The target is an XRE family transcriptional regulator from Chitinophagaceae, or possibly one domain of it: MENSRYPNKLKLFRTCFGYSQKKVVTMLGLTDTSILSRWEHGLTTPRLDHVFLLARMYHSTPHELFDCLWEAAGNEHSLSGQFDHSNSQQSFSP

The starting design is an 84-residue minibinder: MSKSKKYMKLADLVKELEKFKSKEEAAKYIVENELVSKKKLDDFIEFSELKINGRAGKIKKPSKEEAEKVLVILKKAKILYEQQ

Predicted starting complex, target first:
Amino acid sequence: MENSRYPNKLKLFRTCFGYSQKKVVTMLGLTDTSILSRWEHGLTTPRLDHVFLLARMYHSTPHELFDCLWEAAGNEHSLSGQFDHSNSQQSFSP
Amino acid sequence: MSKSKKYMKLADLVKELEKFKSKEEAAKYIVENELVSKKKLDDFIEFSELKINGRAGKIKKPSKEEAEKVLVILKKAKILYEQQ
Repeated sequence: MENSRYPNKLKLFRTCFGYSQKKVVTMLGLTDTSILSRWEHGLTTPRLDHVFLLARMYHSTPHELFDCLWEAAGNEHSLSGQFDHSNSQQSFSP
Repeated sequence: MSKSKKYMKLADLVKELEKFKSKEEAAKYIVENELVSKKKLDDFIEFSELKINGRAGKIKKPSKEEAEKVLVILKKAKILYEQQ
């Protein structure tokens, strides 16, 4: 029943770059692949510094590695995404 | 030998497949030589789709065009694996 709490593309990028978990953990200065495994399965999130290091390693960005979280934050701040009665009240004056 | 295939990255696969004019022949080559496992093939398909849609970061290789070509080959290879 427990699903990924923090869905991400970490494993996908690692696999496509041909890296083992041990190589990535070593490059991050960590000692335990179980930490990376928990991140990849979305059970916990990395610290911000590790997110930046992973993004550098994978030639990517934090918001593409954690794309679902990025999109969710955008929906919360989107004015065009209001779906209550105020949808019809929004003015689009040219 | 076979250990290098375990950690083959997508860009290396794309380069290896450039010698084939036929996508069908390239797909057979993947399967017959076990260049990537069936599980890794799925990952490469998903990543190629991300690249095509502009969601694979700033990776220069494969290019969008290369990802479009290899995606077709990977899907054909997946069908061939399923026929085994």

The site on the target combines the helical residues Leu12, Phe13, Thr15, Cys16, Phe17, Tyr58, Glu64, Asp67 and Glu71 with the loop residues Lys9, Gly18, Tyr19, Ser20, His59, Ser60 and Thr61. The binder lays its third helix across the target's Leu12 to Cys16, with a loop reaching in on either side. Every structure and every change in binding here is computed, and none is measured.

Does a binder carrying Lys9→Met and Ala56→Lys gain or lose predicted affinity? It loses a great deal. Both are loop positions: the binder's Lys9 rests against the target's Phe17, while Ala56 grazes the target's Phe13, His59 and Glu64. The variant has no reliable modelled pose, and this step cannot separate the two substitutions.

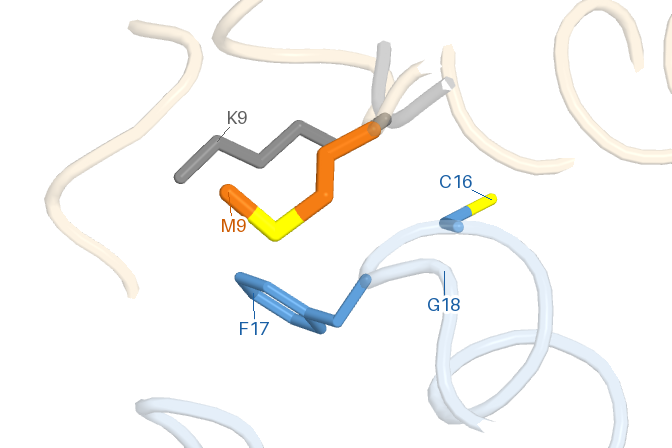
Lys9→Met near the target's Cys16, Phe17 and Gly18, with the old side chain gray, the new one orange and the target's residues blue. Dashes in these pictures mark polar contacts in a single prediction; the discussion ignores those that don't recur across predictions.

Is Lys9→Met together with Phe44→Trp likely to make the binder stickier? No, likely far less sticky. Phe44, in the third helix, lies against the target's Cys16, and tryptophan is a bulkier ring. Again no trustworthy pose emerges, and either substitution could be responsible.

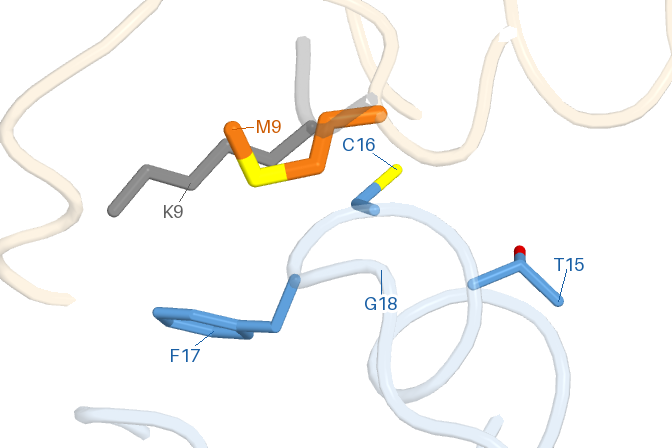
Lys9→Met beside the target's Thr15, Cys16, Phe17 and Gly18.

With Phe44→Gln and Lys58→Gln, is predicted binding increased, decreased or unchanged? Sharply decreased. The binder's loop residue Lys58 makes a backbone-to-backbone hydrogen bond with the target's His59, which glutamine could in principle keep. Putting a polar amide against the target's Cys16 seems the likelier problem, but the pair has no dependable pose to inspect.

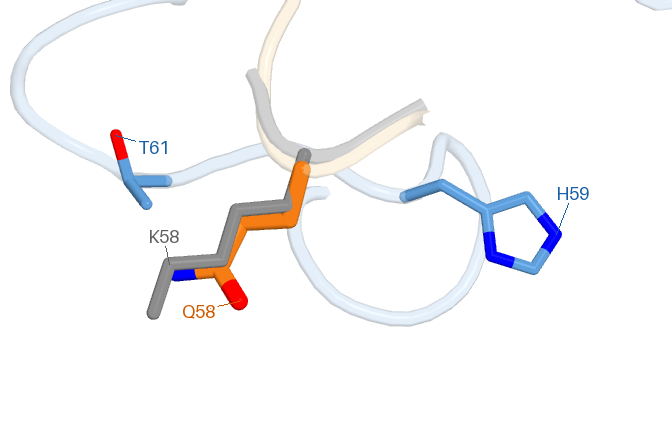
Lys58→Gln near the target's His59 and Thr61.

Does Phe47→Trp hurt predicted binding? Yes, it hurts. In the third helix, both rings press against the target's Leu12, Phe13 and Cys16. Since the partners are the same, we can only infer that this nonpolar patch fits the smaller ring better.

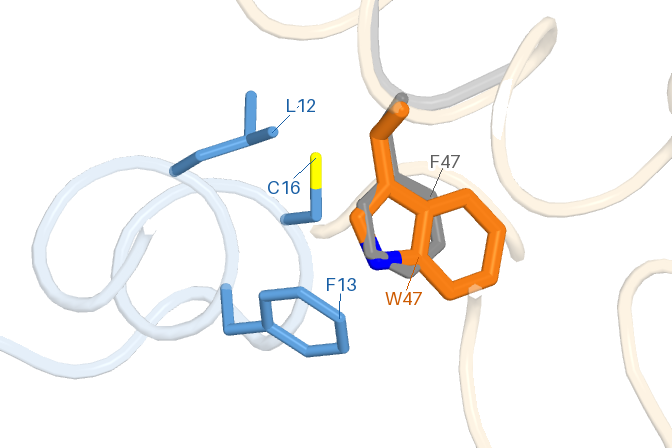
Phe47→Trp against the target's Leu12, Phe13 and Cys16.

Should we expect Met8→Lys to gain or lose affinity? Neither; predicted affinity is about the same. This loop methionine only brushes the target's Thr15 and Gly18, and lysine brushes Cys16 as well. The binder's Lys40 gains a hydrogen bond to the target's Thr15 backbone, while its Tyr7 leaves the target's Gly18 and Ser20, so the changes may offset each other.

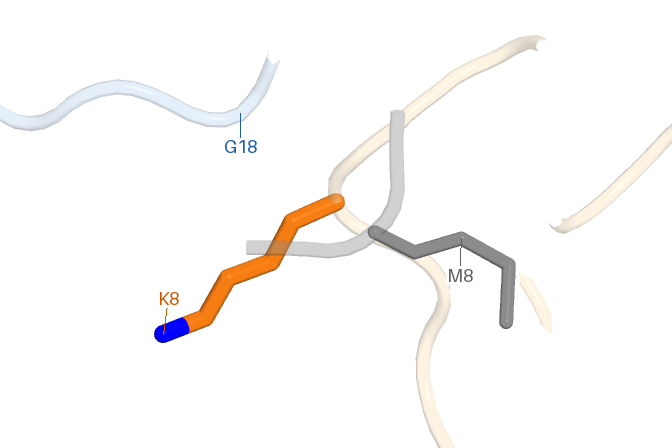
Met8→Lys near the target's Gly18.

Is Lys39→Leu likely to make the binder stickier? No, binding is likely unchanged. Neither side chain at this third-helix position keeps hold of the target, so the added hydrophobicity has no evident partner. The binder's Asp43 picks up a hydrogen bond to the target's Thr15, to no clear benefit.

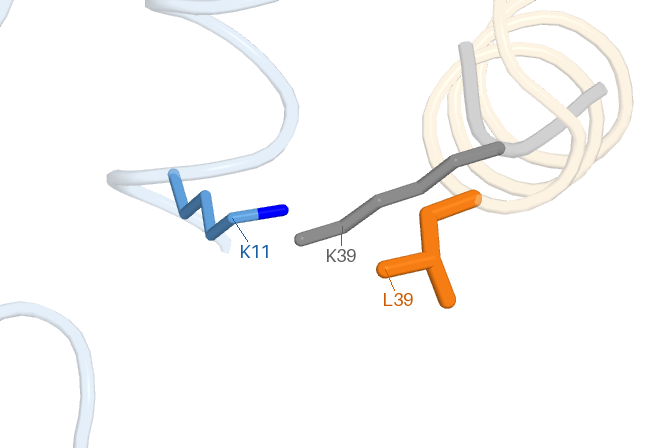
Lys39→Leu with the target's Lys11.

How would you classify the computed effect of Tyr7→Ile with Glu46→Lys on binding? Essentially unchanged. Isoleucine gives up the loop tyrosine's contact with the target's Gly18 and Ser20. In the third helix, lysine leans on the target's Leu12 as glutamate does, despite the reversed charge. The binder's Lys40 and Asp43 gain hydrogen bonds to the target's Thr15, which may compensate.

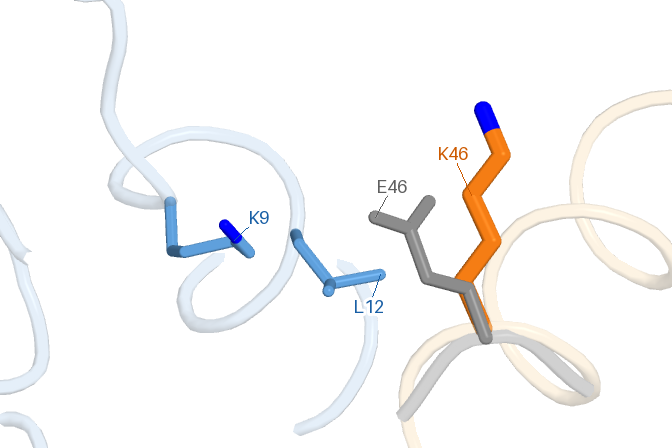
Glu46→Lys beside the target's Lys9 and Leu12.

Does Phe44→Asn hurt the binder in the prediction? Yes, badly. A small polar amide replaces the ring lying on the target's Cys16, and the complex no longer settles into a credible pose. This substitution comes alone, so we can infer that the interface depends on position 44.

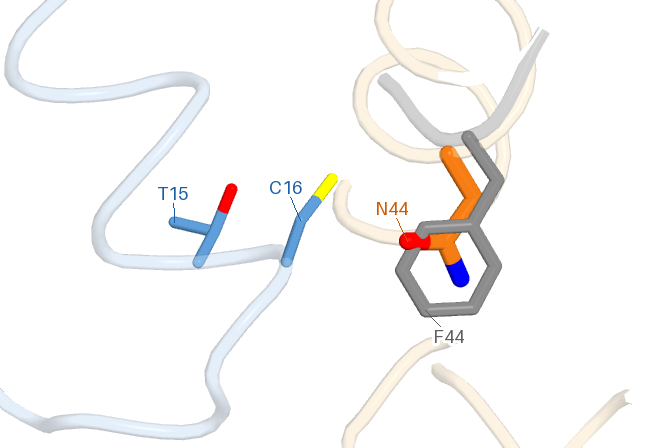
Phe44→Asn near the target's Thr15 and Cys16.

Tell me, does the Ala56→Ser variant gain or lose predicted affinity? It loses affinity. Like alanine, serine only skims the target's Phe13, His59 and Glu64. A hydroxyl may be poorly satisfied in this spot, but the contacts do not explain the loss.

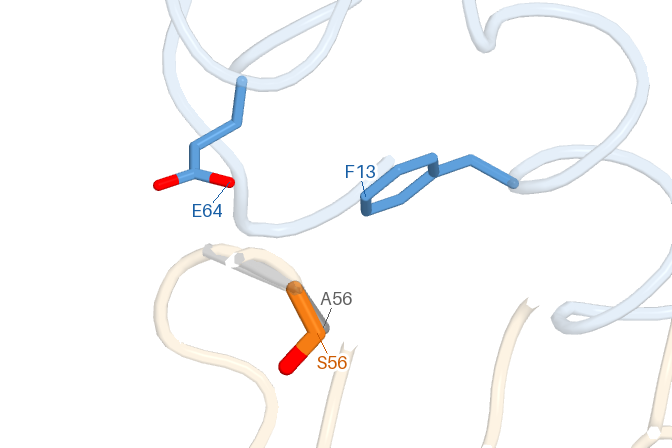
Ala56→Ser near the target's Phe13 and Glu64.

Is Phe44→Met likely to give a stickier binder? No, likely a much less sticky one, with no convincing pose. Methionine is nonpolar but flexible, and it lacks a flat face to lay against the target's Cys16. Hydrophobicity alone is apparently not enough here.

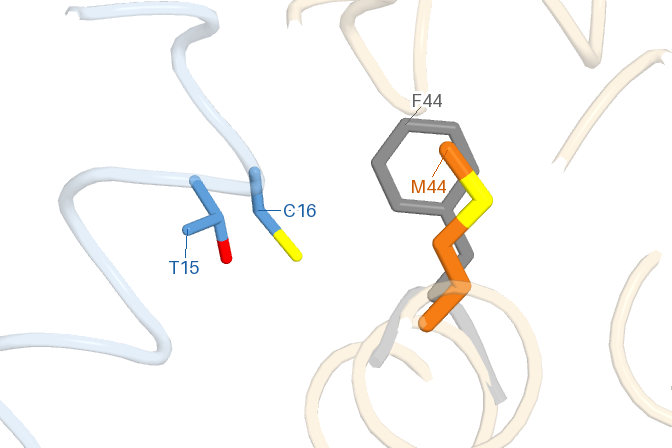
Phe44→Met near the target's Thr15 and Cys16.

Is modelled binding increased, decreased or unchanged by Lys51→Leu? Increased. Neither residue at this third-helix position touches the target consistently, so contacts offer no explanation. Leucine might steady the helix that carries the binder's Phe44 and Phe47. This variant replaces the starting sequence as the working design.

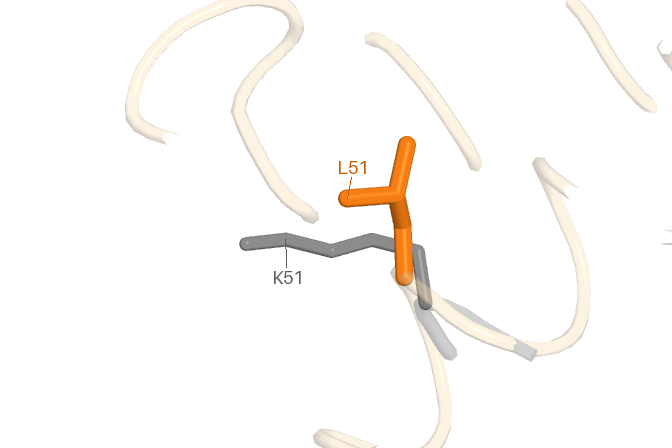
Lys51→Leu, with no target residue close enough to draw.

On this background, does Ala56→Lys hurt predicted binding? No, it is essentially unchanged. Alanine now rests on the target's Phe13, and lysine loses that contact. The binder's Gly57 also loses its backbone hydrogen bond to the target's Glu64, but its Arg55 moves against Glu64 and forms a salt bridge, perhaps an even trade. This casts suspicion on Lys9→Met in the first step, though the backgrounds differ. Ala56 stays.

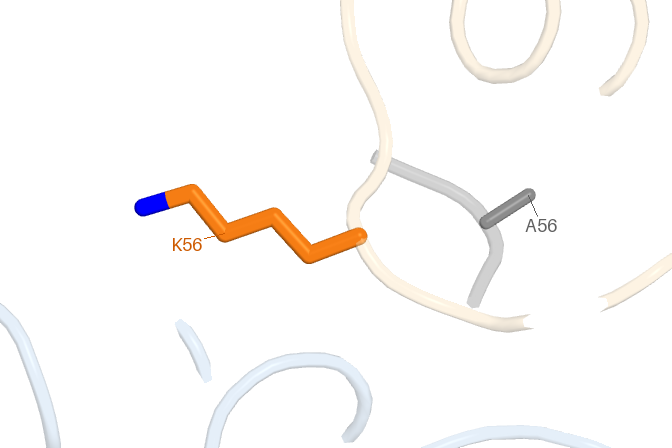
Ala56→Lys, with the old binder laid onto the new pose and no target residue close enough to draw.

Would you expect Tyr7→Asn to gain or lose affinity? It is predicted to lose affinity. The shorter side chain still reaches the target's Gly18 but no longer Ser20. That is an incomplete explanation, because earlier variants lose both contacts at no net cost, albeit with new hydrogen bonds elsewhere.

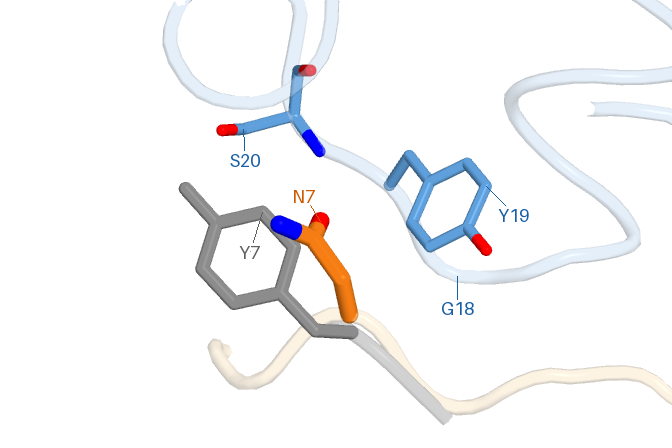
Tyr7→Asn beside the target's Gly18, Tyr19 and Ser20.

Are Asp43→Glu and Phe47→Tyr together likely to make the binder stickier? No, likely far less sticky. The first lengthens an acidic side chain beside the target's Leu12 and Thr15, and the second adds a hydroxyl to the ring covering its Leu12, Phe13 and Cys16. Burying either polar group could be costly, but no reliable pose results and neither is tested alone.

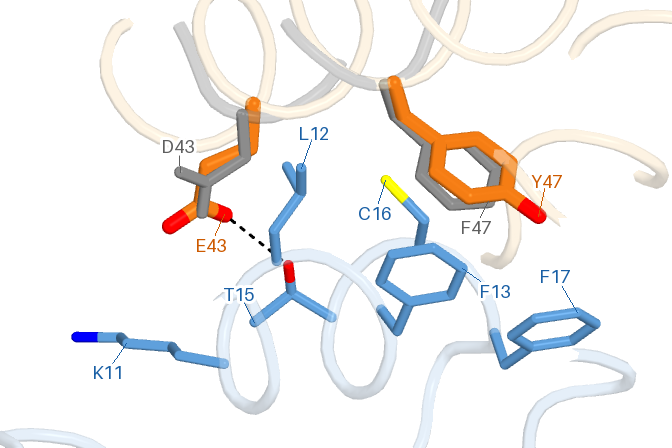
Phe47→Tyr and Asp43→Glu with the target's Lys11, Leu12, Phe13, Thr15, Cys16 and Phe17.

Classify Asn53→Glu: is predicted binding increased, decreased or unchanged? About unchanged. This third-helix position has no lasting target contact with either side chain. The binder's nearby Arg55 gains a salt bridge to the target's Asp67, but such pairs often add little when exposed to water.

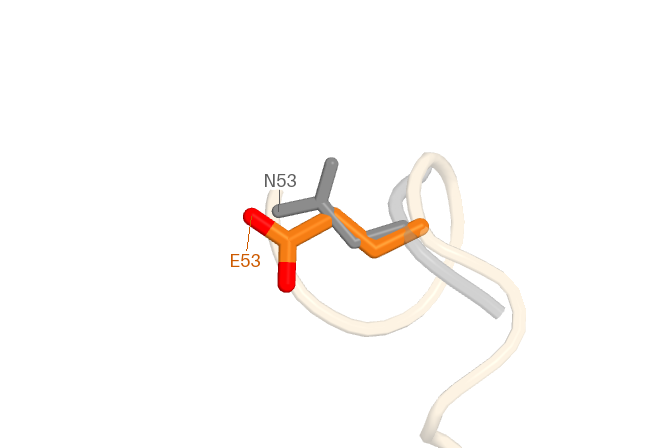
Asn53→Glu, with no target residue close enough to draw.

Does Ile59→Val hurt computed binding? No, it helps. The binder's loop isoleucine sits against the target's Phe17. Valine keeps that contact, also meets the target's His59, and forms a backbone-to-backbone hydrogen bond with it. Being one carbon smaller may let the loop draw closer. Val59 joins Leu51 in the working design.

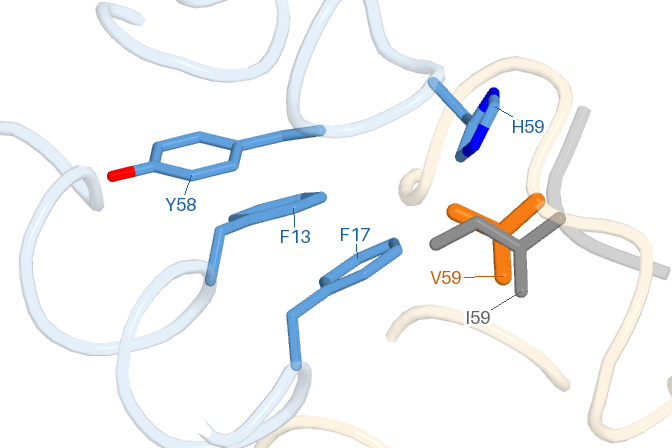
Ile59→Val among the target's Phe13, Phe17, Tyr58 and His59.

With Leu10→His and Asp43→Leu, does the binder gain or lose predicted affinity? It gains affinity. In the first helix, histidine keeps the backbone hydrogen bond to the target's Cys16 and now also nestles against that residue. At position 43, aspartate touches the target's Leu12 and hydrogen-bonds to Thr15, whereas leucine packs against both. Nonpolar contact plausibly suits this surface, but neither substitution can be credited alone. Both enter the working design.

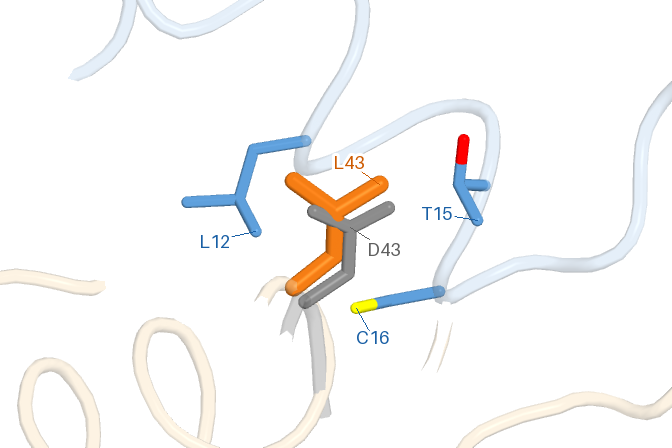
Asp43→Leu against the target's Leu12, Thr15 and Cys16.

Is Phe44→Trp by itself likely to make this binder stickier? No, likely far less sticky. Tryptophan keeps phenylalanine's contacts with the target's Thr15 and Cys16 and even adds a hydrogen bond to Thr15. However, the binder's Leu43 shifts from the target's Thr15 toward Lys11, and its Tyr7 loses the target's Tyr19. The larger ring seems to disturb its neighbors. Since smaller and more polar replacements also fare poorly, phenylalanine's particular shape probably matters.

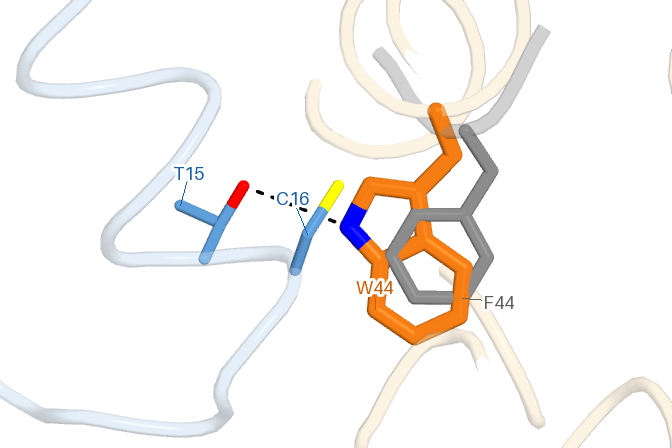
Phe44→Trp against the target's Thr15 and Cys16.

The best design overall carries Leu10→His, Asp43→Leu, Lys51→Leu and Ile59→Val. It is predicted to bind far better than the start, with a confidently modelled interface: MSKSKKYMKHADLVKELEKFKSKEEAAKYIVENELVSKKKLDLFIEFSELLINGRAGKVKKPSKEEAEKVLVILKKAKILYEQQ

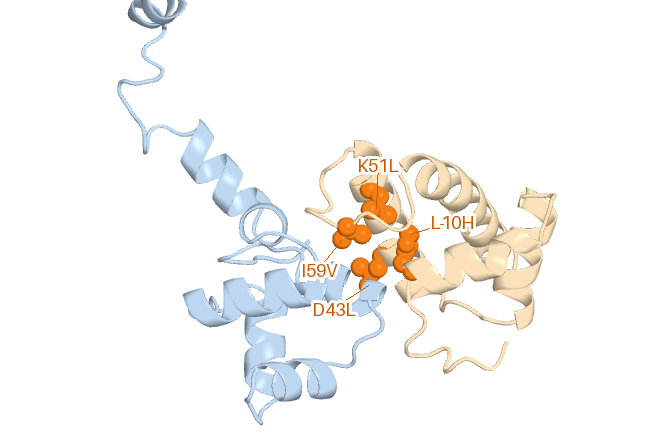
The whole final complex, with the target pale blue, the binder pale orange and the side chains that differ from the start as orange spheres.

What, then, does this target want? The predictions favor a closely fitted nonpolar face over its Leu12, Phe13, Thr15 and Cys16, built on the binder's Phe44 and Phe47 and flanked by Leu43 and Leu50. They favor backbone hydrogen bonds on either side, from the binder's His10 to the target's Cys16 and from its Lys58 and a compact Val59 to the target's His59. His10 and Leu43 are supported only as a pair, and Leu51 helps without steadily touching the target.

At the rim, the best model keeps the binder's Tyr7 over the target's Gly18 to Ser20 and its Lys9 against the target's Phe17. Its Glu46 and Arg55 form salt bridges with the target's Lys9 and Glu71, respectively, although variants that add polar contacts at the edges show no net gain. The predictions argue against every tested replacement of the binder's Phe44, and against tryptophan at 47, serine at 56 and asparagine at 7. Methionine at 9, glutamate at 43, tyrosine at 47 and glutamine at 58 appear only in unfavorable pairs, so their individual effects remain open.